Shaping a minibinder against SulA

A glutamate juts from an otherwise greasy stretch of strand, beside a hydrophobic helix face. This is our site on SulA, a cell division inhibitor, here from Marinagarivorans.

The target sequence is: MQALSLQQPSQYNTADAAANRPSKVSEIILAGNNPQGDLTFAMLAHLSHQHKTDGHNGRWLTWICPMLISREALAQFNFDVMGLRILHPKREADIPQLMQDALNAGTSHTVVAHCQGFSSKLFPWLENAAYAGDCSALIIRPQ

The starting binder, 92 residues long, is: GPRYVRIQVYRGGHSFRVTLEIRENDDDDDDDDDDDFDLEIVEIEPLDDDEDAELSEAQIDFIRRRAELFIISVLEYDPDLLDDVPIYFRFY

Co-folded model of the target and the binder:
Amino acid sequence: MQALSLQQPSQYNTADAAANRPSKVSEIILAGNNPQGDLTFAMLAHLSHQHKTDGHNGRWLTWICPMLISREALAQFNFDVMGLRILHPKREADIPQLMQDALNAGTSHTVVAHCQGFSSKLFPWLENAAYAGDCSALIIRPQ
Amino acid sequence: GPRYVRIQVYRGGHSFRVTLEIRENDDDDDDDDDDDFDLEIVEIEPLDDDEDAELSEAQIDFIRRRAELFIISVLEYDPDLLDDVPIYFRFY
């Protein structure tokens, strides 16, 4: 294991503060297909229970999902529907704006979206929204 | 023997292989009866030719928290699902 390359010289003060703030936005990239979606649904179900955790102030999981999800699937994975808000985008192109709005609103502890991926230029914009709403963002995409 | 999960992490144009040890808490003093899992990062290996590529302590902590969220959730649902699925995280 190597030490951090940043070494923290004093000339990084302003740029380091912006560049070194903890990330709130990340992607999970699933190599290969998960034909049942079980990995993703397990994580989402866990997140749906987090509104009960101290510090979340009753905020829910917002799940931006282009697929219809049956009540049977929600029960199978033990989702807490009281902590869950599902948004159905009309088009994949709408997902970045839906994420930004949900993050910025301050009503979610986590916003999760399924999509093929975002342009890397959108991530600073999403990071700003996540910080504004004190909210984490997660994009689930294929490889 | 101990159980490990390897994930691939992309950050700042660099790739890392992060190895996490899954530790199951056998001590029942906290007896919630749920599986208590802890993840500890035991290795971070740069995958690029650039030996100067490193992660800050804050980035390592964020990686650990995201990996815990995903991996522990899967372990609680069905531990066998982790055996054959490559997992990649990207951070910005």

All the structures here are predicted, and every change in binding is computed from them rather than measured.

That glutamate is the target's E27. The binder's fourth strand pairs with the target's backbone at E27 and I29, while its first helix lies across the target's L39, M43 and L47.

The predicted outcome of F70Y for engagement of the target is a loss. In the binder's first helix, F70 rests against the target's I28, L30, L39 and M43. Tyrosine gives up L30 and L39 for L138, and the pose shifts, perhaps because a hydroxyl sits poorly among these oily side chains.

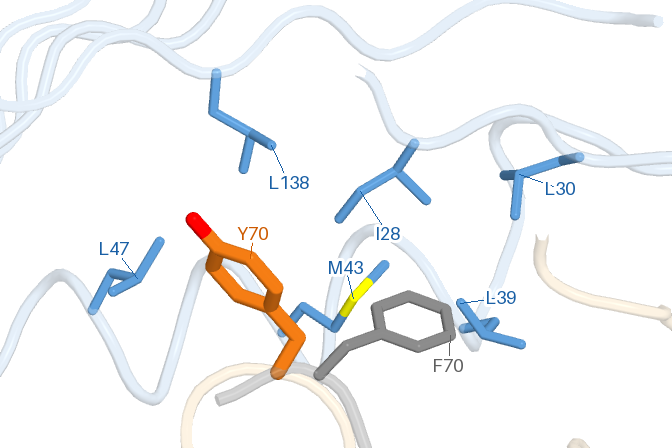
F70Y, with the old side chain gray, the new one orange, and the target's I28, L30, L39, M43, L47 and L138 blue. In every panel, a dashed line is a polar contact in that particular model; the description keeps to bonds found in a majority of the models.

Swapping in E54I is expected to leave binding about as strong. Neither side chain at this binder loop position makes lasting contact with the target, so we keep the starting design.

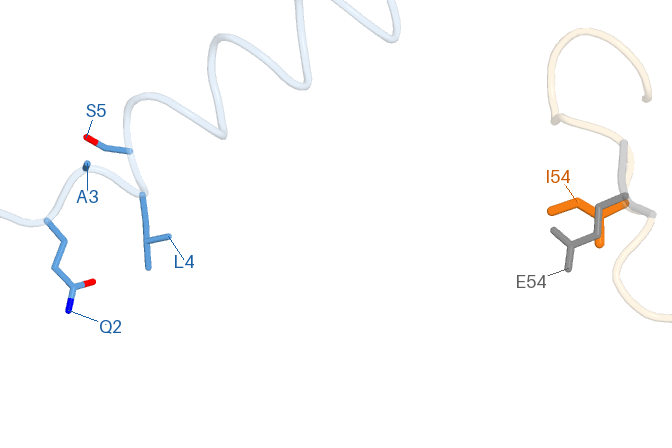
E54I with the target's Q2, A3, L4 and S5.

Judged against the best design so far, the F89G variant's predicted hold is far looser. F89, on the binder's pairing strand, leans on the target's I28. With glycine no reliable pose emerges, suggesting that the ring braces the strand or the fold.

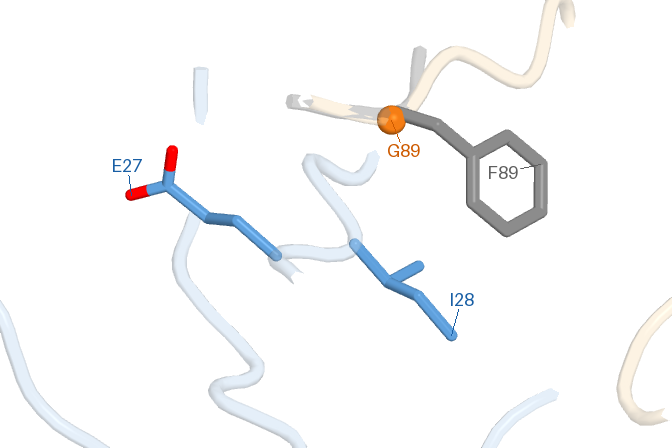
F89G with the target's E27 and I28.

The S73G variant is predicted to bind far better, and we carry it forward. Serine in the binder's first helix touches the target's M43, whereas glycine only grazes A42 and H46. The binder's I72 now reaches H46, and its F62 and F89 reach S26. Removing the side chain may let the helices settle together more comfortably.

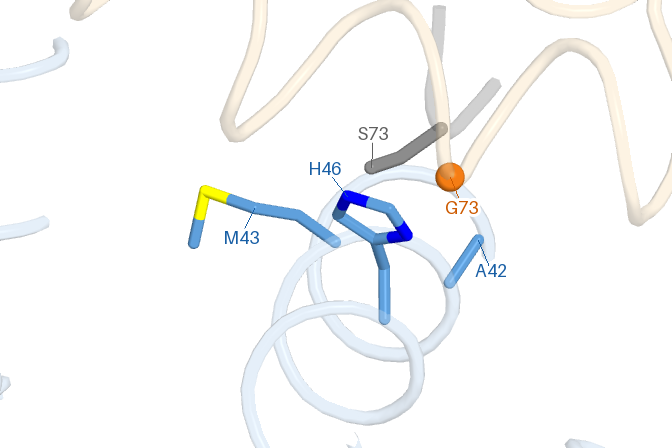
S73G with the target's A42, M43 and H46.

The R6T/R66K/Y88R form grips about as tightly in the model, and is set aside. Binder position 6 stays off the interface. Lysine at 66 keeps a hydrogen bond to the target's S136 but loses the one to K24's backbone. Arginine at 88 stops packing on the target's I29, yet keeps the backbone pairing, which may matter more.

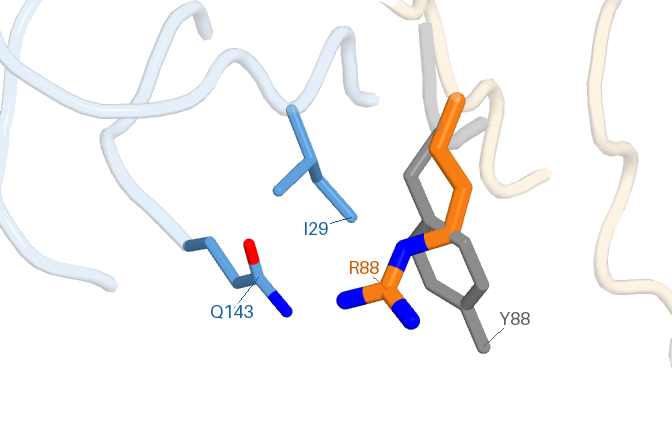
Y88R with the target's I29 and Q143.

The computed outcome of F62A/F91E/Y92L is a large loss. Alanine gives up most of the binder helix's packing at the target's S23 and S26. At the binder's tail, glutamate adds a hydrogen bond to S26, while leucine still touches F123 but loses the bond to S23. Three aromatic rings go at once, so we cannot blame any one.

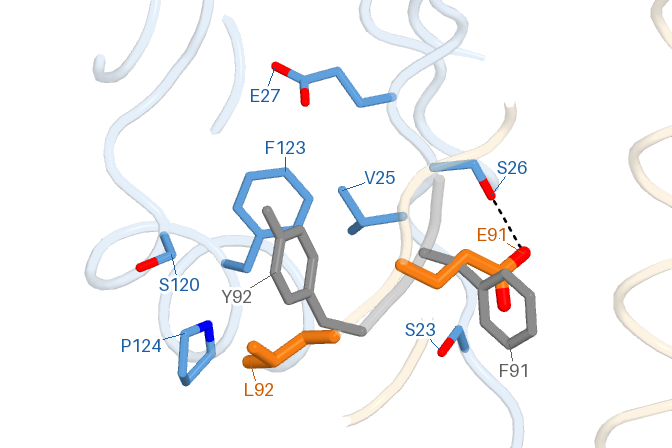
Y92L and F91E with the target's S23, V25, S26, E27, F123 and P124.

Swapping in E68F leaves a weaker binder, by prediction. Glutamate in the binder's first helix only brushes the target's H46, and phenylalanine finds no steady partner. The binder's R66 loses its hydrogen bonds to K24 and S136, though the local contacts do not explain why.

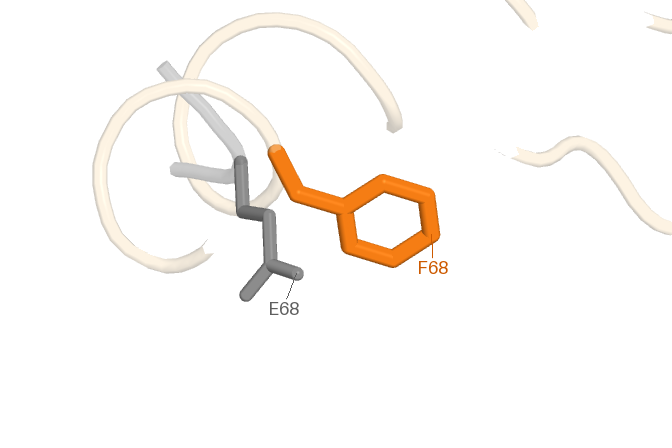
E68F, with no target residue close enough to draw.

Against the best design so far, G73A/Y88K/R90V has a far looser modelled hold. Alanine meets the target's H46, while the binder's I72 loses it. Lysine at 88 preserves the contacts with I29. Valine at 90 keeps the strand pairing but forfeits the salt bridge to the target's E27. Both the lost charge and the added bulk at 73 are plausible causes.

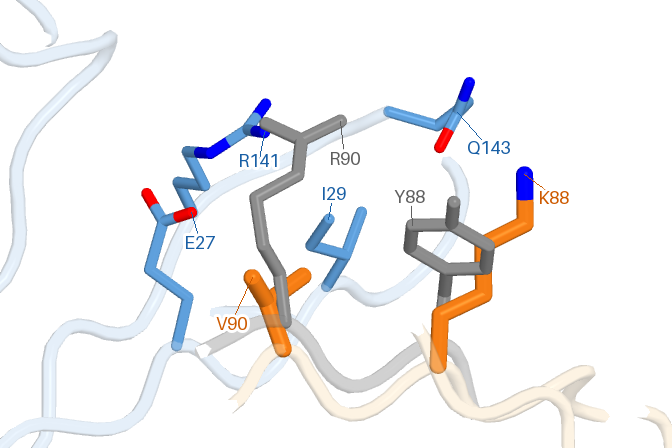
R90V and Y88K with the target's E27, I29, R141 and Q143.

The R66L/L81R/Y88V variant brings no predicted gain or loss, and we leave it. Leucine at 66 drops the hydrogen bonds to the target's K24 and S136. Arginine at 81, in the binder's second helix, forms a salt bridge to the target's D38, and valine at 88 still packs on I29. These changes may offset each other.

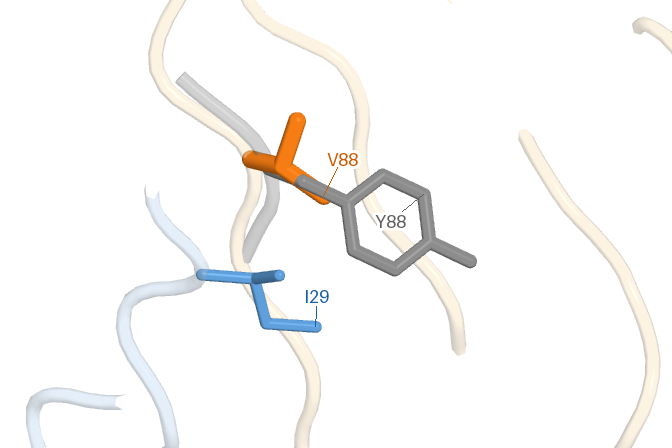
Y88V with the target's I29.

The I72F/P86A/Y88V form is expected to grip about as tightly, and is not kept. Phenylalanine touches the target's H46 as isoleucine does, and valine again covers I29. Alanine, in the binder loop before the pairing strand, adds a backbone hydrogen bond to the target's A31, with no evident net benefit.

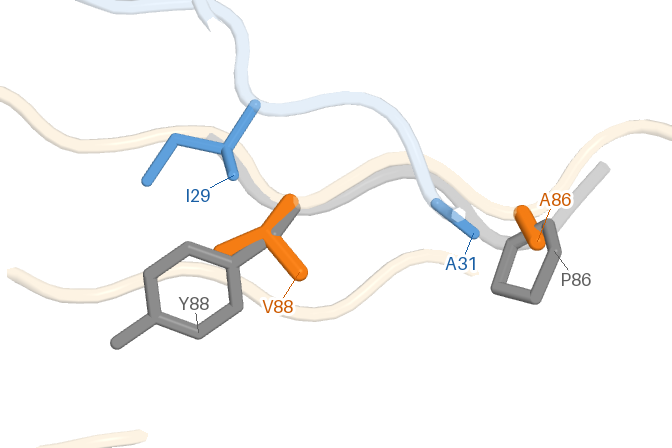
Y88V and P86A with the target's I29 and A31.

For F70W/Y88F/R90V, the predicted outcome is a large loss. Tryptophan leaves the target's I28 and reaches L47 and L138, so it may be too big for phenylalanine's seat. Position 88 keeps its contacts, but valine at 90 again removes the salt bridge to E27, and we cannot separate the effects.

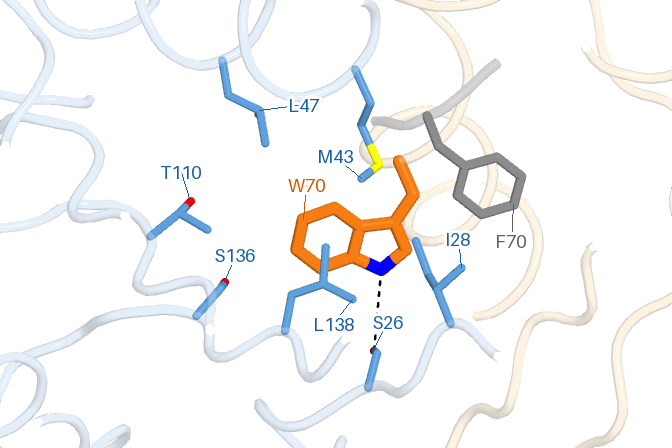
F70W with the target's I28, M43, L47 and L138.

Swapping in R90Q alone is predicted to leave a much weaker binder. Glutamine keeps the backbone bond to the target's E27 but loses both the packing and the salt bridge. Arginine's reach and charge therefore seem well worth its closeness to the target's positive R141, which fits both R90V variants too.

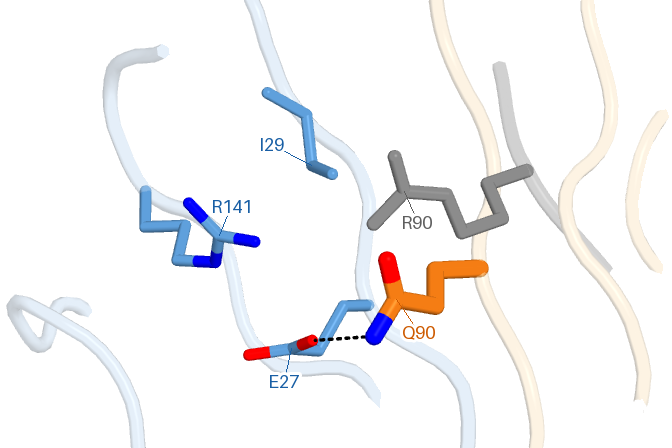
R90Q with the target's E27, I29 and R141.

Next to the best design so far, the Y77W variant's computed hold is far looser. The binder's Y77, late in the first helix, packs on the target's A42 and F77 and hydrogen bonds to Q76. Tryptophan keeps the packing but loses that bond, and its larger ring may also fit less well.

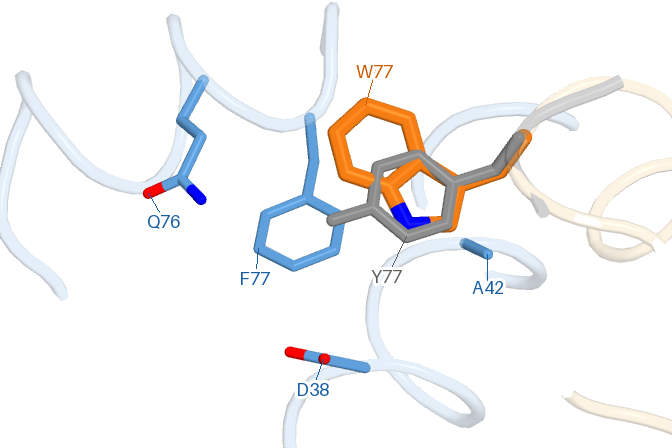
Y77W with the target's D38, A42, Q76 and F77.

The D35N/S56N/V74M variant binds better in the model and becomes the best design so far. Of the binder's loop asparagines, N35 skims the target's H46 and N56 makes no steady contact. In the first helix, valine touches the target's L39, while the longer methionine spans L39 and M43. The pose shifts, bringing the binder's Y10 onto the target's S10. Methionine is the likeliest contributor, though it is not tested alone.

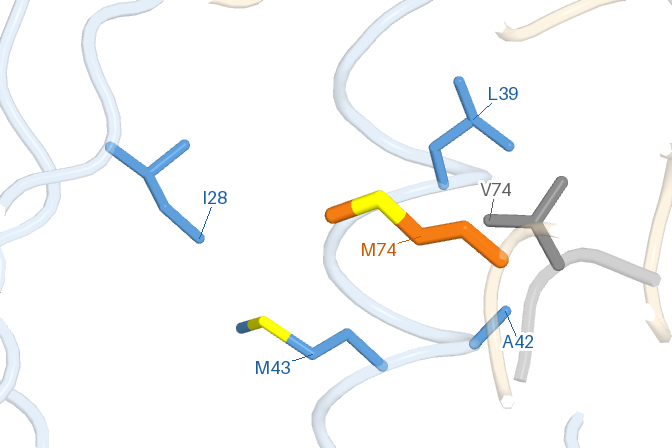
V74M with the target's I28, L39, A42 and M43.

The E76N/L81A/L82F form is predicted to grip far less tightly. Asparagine loses a faint contact with the target's H46. In the binder's second helix, alanine still touches L39, and position 82 gains a backbone bond to the target's Q2. Elsewhere the binder's F62 leaves K24 and its Y88 leaves L6, but these contacts do not clearly explain so large a drop.

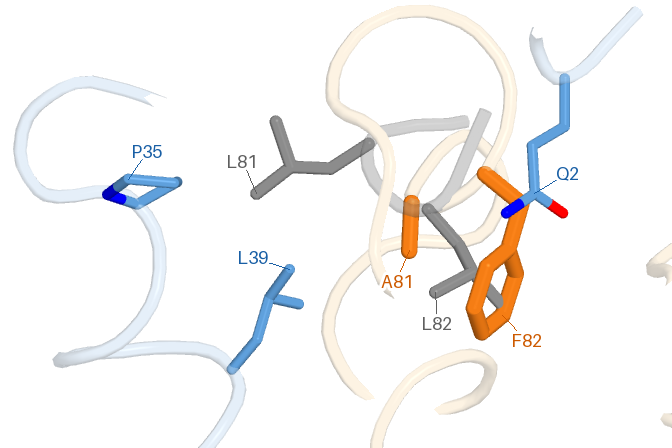
L81A and L82F with the target's Q2, P35 and L39.

The modelled outcome of D78L is a large loss. Aspartate, in the loop after the binder's first helix, hardly meets the target's L39, whereas leucine packs on D38 and L39. Yet the pose shifts, and the binder's Y10, F62 and R66 lose contacts. Leucine may act as a wedge, or aspartate may be needed to shape the turn.

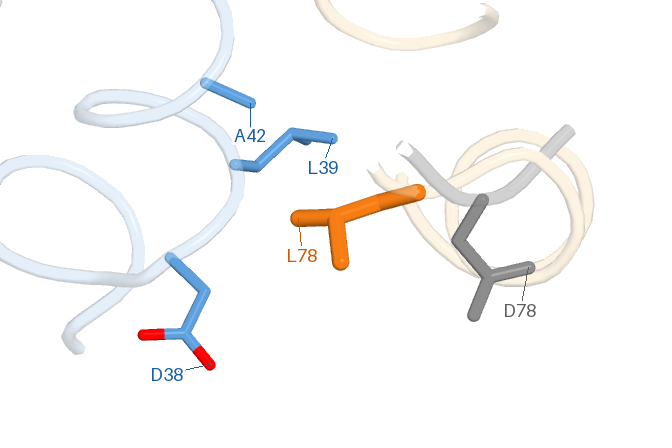
D78L with the target's D38, L39 and A42.

Swapping in L69N/G73V/Y88Q is expected to weaken binding greatly. Asparagine abandons the binder helix's contact with the target's L47. Valine at 73 presses on A42 and H46, and glutamine at 88 keeps I29 but loses Q2 and L6. The pose shifts. Crowding at 73 would fit the serine and alanine results, although the other mutations could contribute.

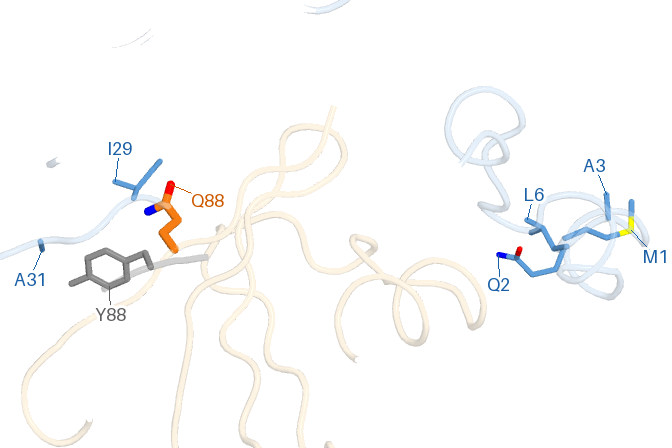
Y88Q with the target's Q2, L6 and I29.

The best design overall carries D35N/S56N/S73G/V74M. It has a confidently modelled interface and is predicted to bind far better than the start.

Its sequence is: GPRYVRIQVYRGGHSFRVTLEIRENDDDDDDDDDNDFDLEIVEIEPLDDDEDAELNEAQIDFIRRRAELFIIGMLEYDPDLLDDVPIYFRFY

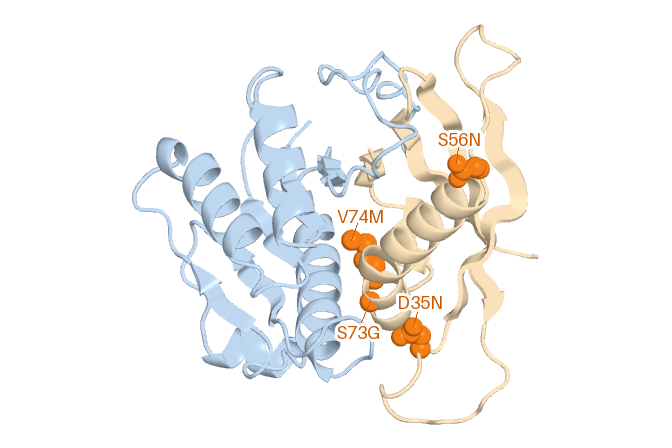
The final complex, with the target pale blue, the binder pale orange and the side chains that differ from the start as orange spheres.

So what does this target want? The predictions favor a binder strand paired along the target's E27 to I29, with phenylalanine at 89 against I28 and arginine at 90 bridging to E27. Binder position 88 appears more forgiving, with its backbone pairing surviving each substitution. The aromatics at 62, 91 and 92 look worth keeping as a group.

On the binder's first helix, the predictions favor phenylalanine at 70, glycine at 73, tyrosine at 77 and probably methionine at 74, all facing the target's hydrophobic helix. They argue against enlarging the rings at 70 and 77, restoring a side chain at 73, putting greasy residues in place of the acids at 68 and 78, or removing the positive charge at 90.